Q: A phenylalanine on a target loop sits against this nanobody's framework. What surrounds it?

The target is an S24 family peptidase from Fulvimarina endophytica: MIEVVGDSMDPTIRDGDVLLIRHDRTTLQATIGNVIVLTLDDLLYVKRLQGSDQGDMLLTSDNEFYTPIRIPRREWDERVRIHGLAFWHGGSIRKR

The starting nanobody is: QVQLVESGGGLVQAGGSLRLSCAASGRISSNYQMGWFRQAPGKERESVAAIDYDGDYTHYADSVKGRFTISRDNSKNTVYLQMNSLKPEDTAVYYCAALSQLVVSRGREGDYWGQGTQVTVSS

Here is the predicted structure of the unmutated complex.
């Protein structure tokens, strides 16, 4: 489980939501189009993976105000570790 | 700690132009993007424009597309908002922000915000 901070995946995943991650799908081809949990350059991200396993990859935020991160395919294997897919999210009830 | 300082606000006639600047103290990590927000009296703060760390991608609110341009100068650690064809509805306090792309609390320093600069567009 991962608790989300910030609004970069809004409205899909909101600040304070908790993610459930499946770890049985971690290859590029199995994860394209999905919200994934990944390490990029030793930092942990939650992003939507765009692209194909042959071209440059884009990590996007569902909140369009957050700009894409482009990673050349040749750099992917050394810079990125995919930890799994986010398949469920839930929010805590908070006083506002 | 990073501090953001906006400048370039002021009073301008409708149809005019202003250029806002946002100077950052210290190095901003590559997991941040820069953005401009605005807040008019009695309204919620809204996003205006964003630019990624490298300057390769930008995003604009629909209300400002074609009129505003975000850019950055790597040598000056500064982000700009060129505002053309200004309208009275652009009147607001404009804030610069450094927004973290990280979504987990461990290792996340949070977002940085400037104090704001007033832009007033008279009809």
């Amino acid at each position: 489980m991962i608790e989300v901070v910030g609004d970069s995946m809004d409205p899909t995943i909101r600040d304070g939501d908790v993610l459930l991650i499946r770890h049985d799908r971690t290859t590029l081809q199995a994860t394209i189009g999905n919200v994934i949990v990944l390490t990029l350059d030793d930092l942990l991200y939650v992003k939507r993976l765009q692209g194909s396993d042959q071209g440059d990859m884009l990590l996007t935020s569902d909140n369009e105000f957050y700009t894409p991160i482009r990673i050349p395919r040749r750099e992917w294997d050394e810079r990125v570790r995919i930890h799994g897919l986010a398949f469920w999210h839930g929010g805590s009830i908070r006083k506002r | 700690q990073v501090q953001l300082v906006e400048s370039g606000g002021g009073l301008v006639q409708a149809g005019g132009s202003l250029r806002l600047s946002c100077a950052a103290s210290g190095r901003i990590s590559s997991n941040y993007q820069m953005g401009w927000f605005r807040q008019a009296p009695g309204k919620e703060r809204e996003s205006v424009a964003a630019i990624d760390y490298d300057g390769d991608y930008t995003h604009y609110a629909d209300s400002v597309k074609g009129r505003f341009t975000i850019s950055r100068d790597n040598s000056k650690n500064t982000v700009y908002l060129q505002m053309n064809s200004l309208k009275p509805e652009d009147t607001a306090v404009y804030y610069c922000a450094a927004l973290s792309q990280l979504v987990v609390s461990r290792g996340r320093e949070g977002d940085y915000w400037g104090q704001g600069t007033q832009v007033t567009v008279s009809s």

A: That is target Phe65, numbering each chain sequentially rather than by an antibody scheme. Binder Phe37, Ser47, Ala50, His59 and Leu99 surround it, while CDR3 lies along the target strand from Leu43 to Lys47. All structures and outcomes here are computed, not measured.

Q: How does V104N compare: better binder, worse or equivalent?

A: Equivalent, by prediction. In CDR3, Val104 rests against target Leu44, whereas asparagine hydrogen-bonds to the backbone of target Glu3, and binder Val103 picks up target Val4 and Leu44. The trade seems even, and the start remains the running best.

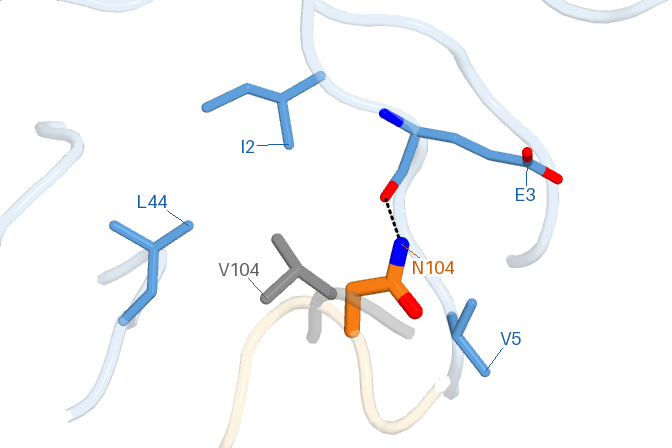
V104N beside target Glu3 and Leu44, with the old side chain gray, the new one orange and target residues blue. Each close-up shows one of several predicted models, with close polar atoms joined by dashes; a bond that most other predictions lack is treated as absent in the text.

Q: Is A50P neutral for binding?

A: Yes, it is predicted neutral and isn't kept. Proline in CDR2 retains alanine's contact with target Phe65 and adds Thr67, but binder Ser47 loses Phe65, and nearby hydrogen bonds reshuffle.

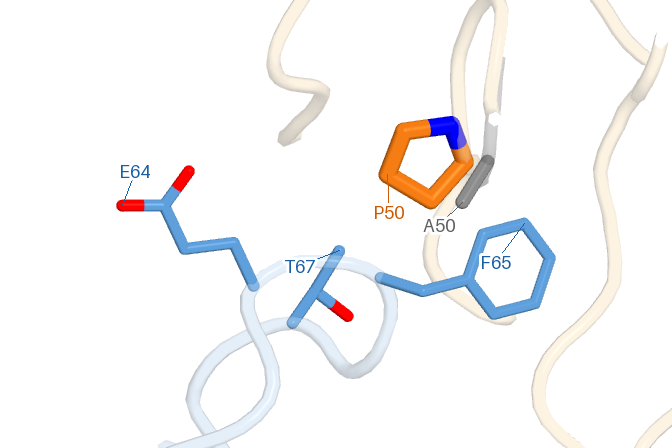
A50P with target Glu64, Phe65 and Thr67.

Q: Can I order N31D/Q101E without losing binding?

A: No, predicted binding drops sharply. Asn31 in CDR1 touches target Leu43, and Gln101 in CDR3 hydrogen-bonds to target Lys47 and the Thr67 backbone. The mutant has no reliable modelled placement, and neither mutation can be blamed alone.

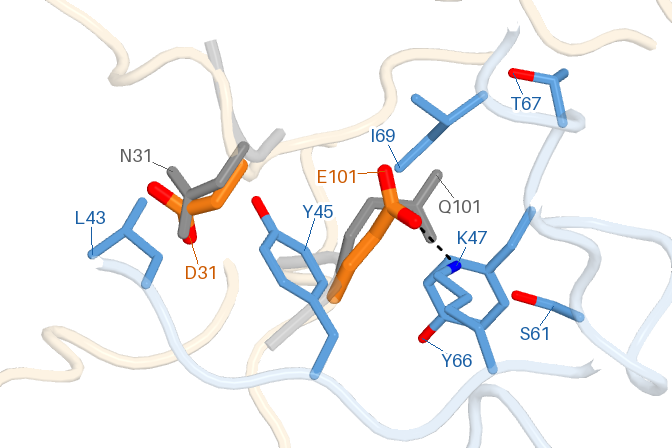
N31D/Q101E with target Leu43, Lys47 and Thr67.

Q: Is A50H better, worse or equivalent?

A: Far worse in the model, with no dependable complex to inspect. Since alanine and proline both fit beside the target's Phe65 loop, histidine is probably too bulky.

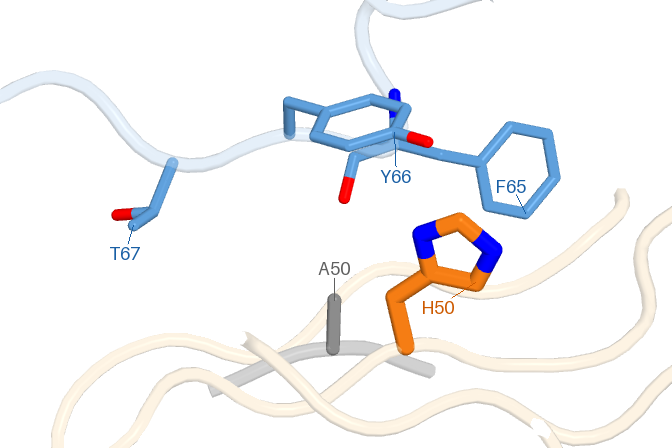
A50H with target Phe65, Tyr66 and Thr67.

Q: Is I51M/V103I a neutral change?

A: No, it's predicted to be very detrimental. Ile51 in CDR2 only grazes target Thr67, while Val103 in CDR3 pairs backbones with target Val5 and leans on Val46. Isoleucine might crowd that spot, but the mutant's placement is uncertain and the two effects can't be separated.

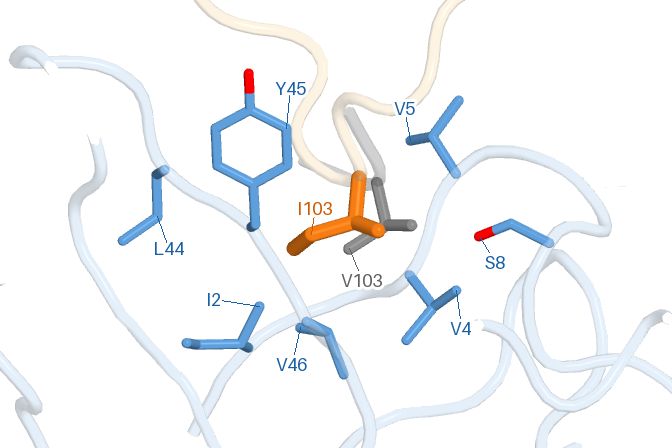
V103I with target Val5, Ser8 and Val46.

Q: Can I make L99T and keep binding?

A: No, binding is expected to drop. Leu99 in CDR3 lies against target Phe65 and Tyr66. Shorter, more polar threonine presumably covers those rings poorly, though no trustworthy structure shows it.

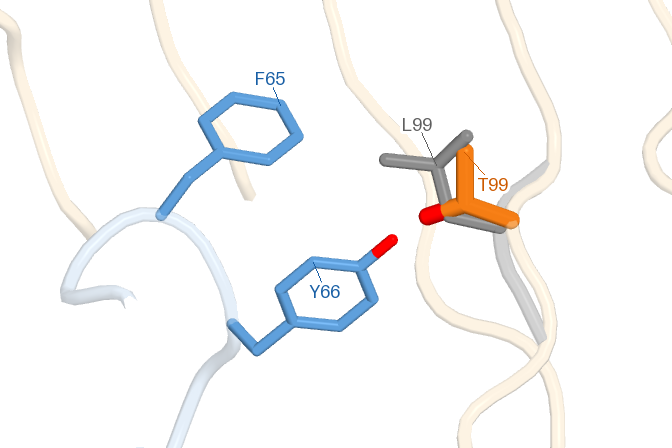
L99T with target Phe65 and Tyr66.

Q: Evaluate Q101M: better, worse or equivalent?

A: A far worse predicted binder, without a settled pose. Methionine is about glutamine's size but lacks its amide, which suggests that the hydrogen bonds to target Lys47 and the Thr67 backbone matter.

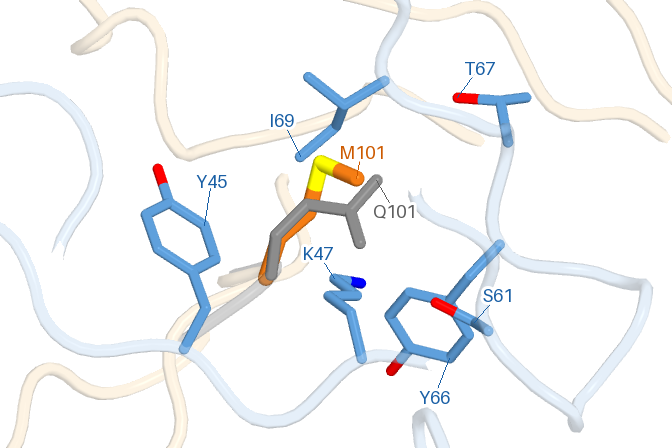
Q101M with target Tyr45, Lys47 and Thr67.

Q: Does V103N leave binding unchanged?

A: No, the predicted benefit is large, and this mutant becomes the running best. Asn103 keeps valine's backbone pairing with target Val5 and its packing against Val46, then adds hydrogen bonds to target Ser8 and the Val46 backbone. Its amide appears to satisfy polar groups that valine cannot. Binder Gln101 also gains contact with target Ile69 and bonds to Lys47 through its own backbone.

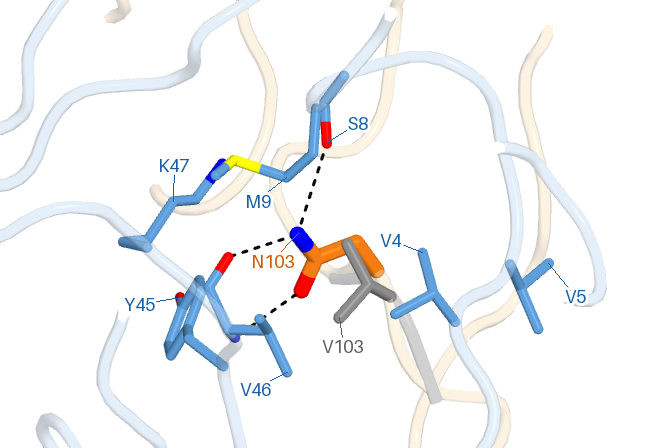
V103N with target Val5, Ser8 and Val46.

Q: Can I add G107N/R108Y without losing binding?

A: Yes, predicted binding improves, and both join the running best. In CDR3, Gly107 has no steady partner, whereas asparagine meets target Leu43 and Leu44 and hydrogen-bonds to the Leu44 backbone. Tyr108 covers target Val5, as arginine does. Binder Ser105 gains backbone pairing with target Glu3, though binder Asn31 leaves Leu43. The credit belongs to the pair.

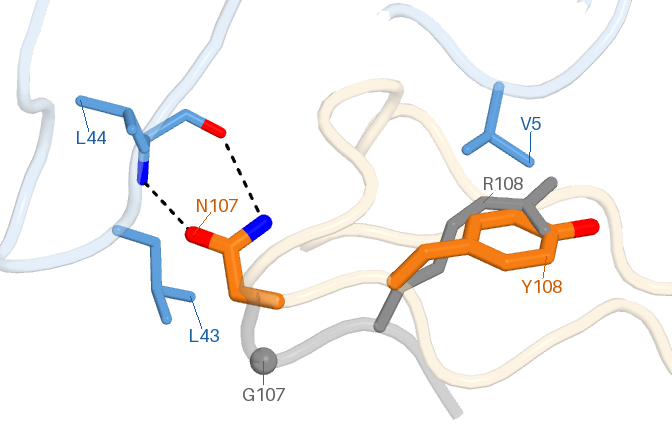
G107N/R108Y with target Val5, Leu43 and Leu44.

Q: Is A50P/L102E better, worse or equivalent?

A: Far worse, as computed. Glu102 in CDR3 still meets target Leu43 and Tyr45, but puts a charge where leucine offers a hydrophobic surface. Pro50 touches target Thr67 instead of Phe65, and binder His59 loses Phe65 and its bond to the target Glu64 backbone. A50P alone is neutral in the starting design, so glutamate is the likelier cause, although proline may behave differently here.

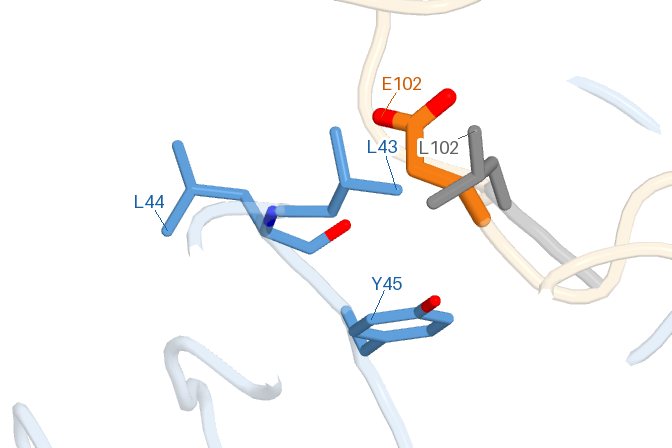
L102E with target Leu43, Leu44 and Tyr45.

Q: Is S105G neutral?

A: No, it's detrimental in the prediction. Glycine keeps the backbone bond to target Glu3 but loses serine's packing there, and binder Asn107 slips off target Leu43. Extra CDR3 flexibility may contribute.

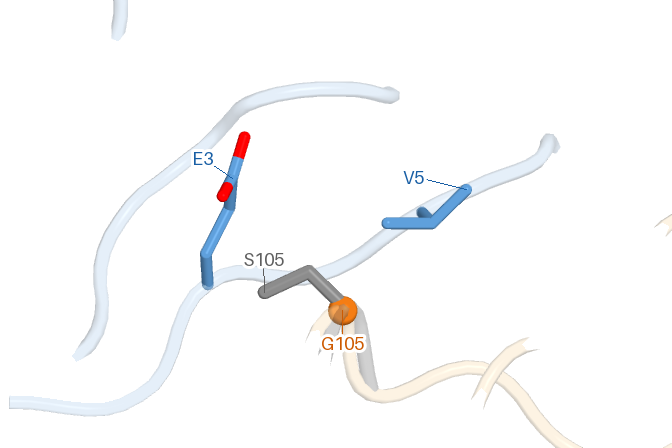
S105G with target Glu3 and Val5.

Q: Can I order Y57F/Q101Y without sacrificing binding?

A: Yes, binding is expected to hold steady, so the running best stands. Phe57 in CDR2 keeps tyrosine's contacts with target Thr67, Pro68 and Arg70 and adds Leu58. Tyr101 gives up glutamine's side-chain bond to target Lys47, but lies against Tyr45 and still hydrogen-bonds to Thr67. Its hydroxyl may supply what methionine lacks.

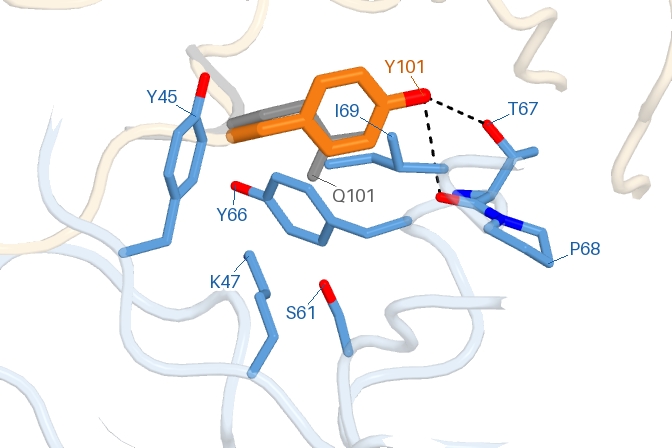
Q101Y with target Tyr45, Lys47 and Thr67.

Q: How does I51V compare?

A: Equivalent in the model, and not carried forward. Either side chain merely brushes target Thr67, so the interface hardly changes.

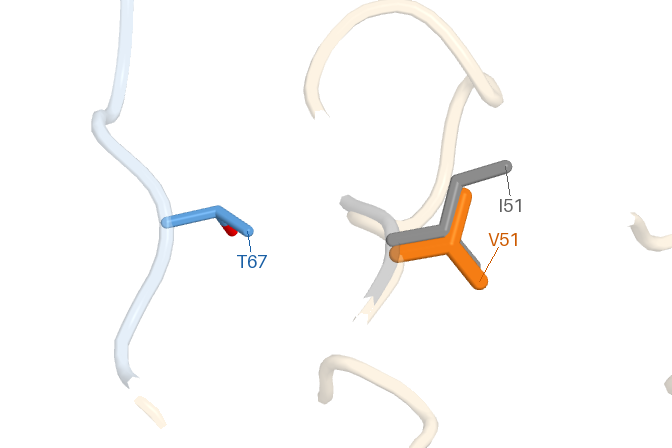
I51V with target Thr67.

Q: Is H59F/S105E neutral for binding?

A: Yes, it is computed as neutral and isn't kept. Phe59 in CDR2 stays against target Glu64 and Phe65 without histidine's hydrogen bond. Glu105 keeps its backbone pairing and reaches target Val5, but sits near the like charge of Glu3. Binder Asp56 also loses its salt bridge to target Arg70. Added packing may offset these costs.

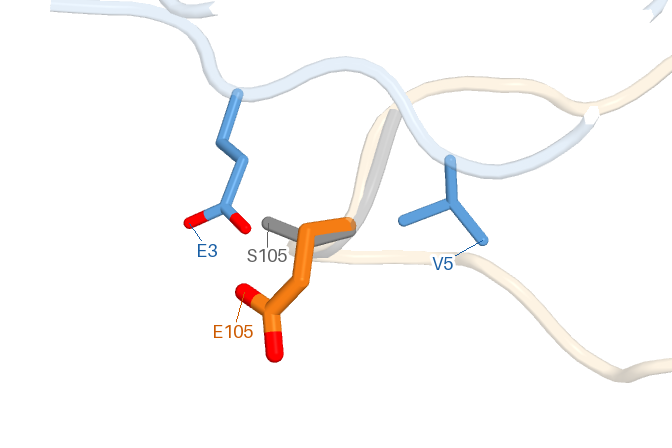
S105E with target Glu3 and Val5.

Q: Can I make V104I/Y108S and keep binding?

A: No, predicted binding falls. Ile104 adds target Val46 to valine's contacts with Ile2, Leu44 and Tyr45, but Ser108 scarcely reaches target Val5. Binder Arg106 and Asn107 lose packing against target Leu44 and Leu43, respectively. Removing the ring may loosen the loop, though neither mutation is tested alone.

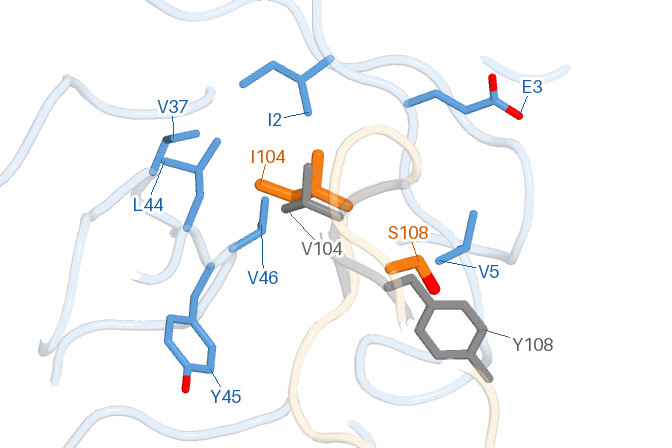
V104I/Y108S with target Ile2, Val5, Leu44 and Val46.

Q: Evaluate S105R: better, worse or equivalent?

A: A better predicted binder, and the new running best. Arginine preserves serine's contacts with target Glu3, adds a salt bridge to it and reaches Val5, although binder Gln101 loses its bond to the target Thr67 side chain. Glutamate also reaches Val5, with no gain alongside H59F, so the opposite charge plausibly makes the difference.

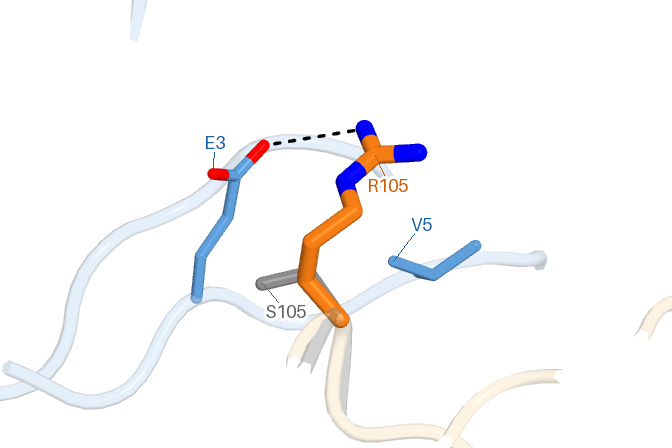
S105R with target Glu3 and Val5.

Q: Which design is best overall?

A: The one carrying V103N/S105R/G107N/R108Y, which is predicted to bind far better than the start, with a confidently modelled interface.

Its sequence is: QVQLVESGGGLVQAGGSLRLSCAASGRISSNYQMGWFRQAPGKERESVAAIDYDGDYTHYADSVKGRFTISRDNSKNTVYLQMNSLKPEDTAVYYCAALSQLNVRRNYEGDYWGQGTQVTVSS

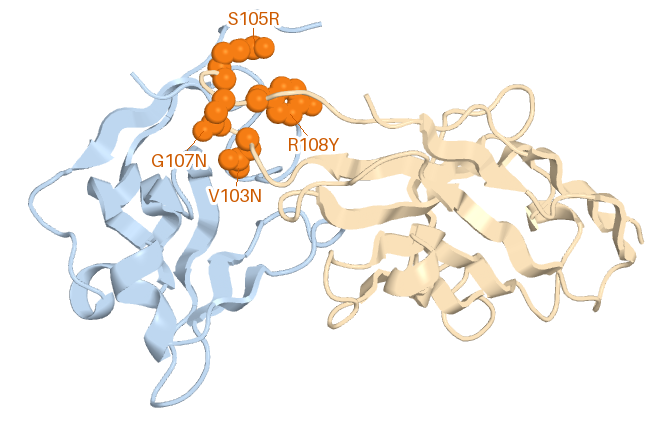
The final complex, with the target pale blue, the binder pale orange and side chains that differ from the start as orange spheres.

Q: What does this target want from a binder?

A: The predictions favor a snug seat for target Phe65 and Tyr66, with a small residue at binder position 50 and leucine at 99. Along CDR3, they favor an uncharged hydrogen-bonding side chain at 101, hydrophobic leucine at 102 and, above all, asparagine at 103 to engage target Ser8 and the Val46 backbone. Arginine at 105 complements target Glu3, while binder Asn107 and Tyr108 together cover target Leu43, Leu44 and Val5.

They disfavor histidine at binder position 50, threonine at 99, methionine at 101 and glycine at 105. Acids at 101 or 102 and a small residue at 108 also look risky, though that evidence comes only from paired mutations.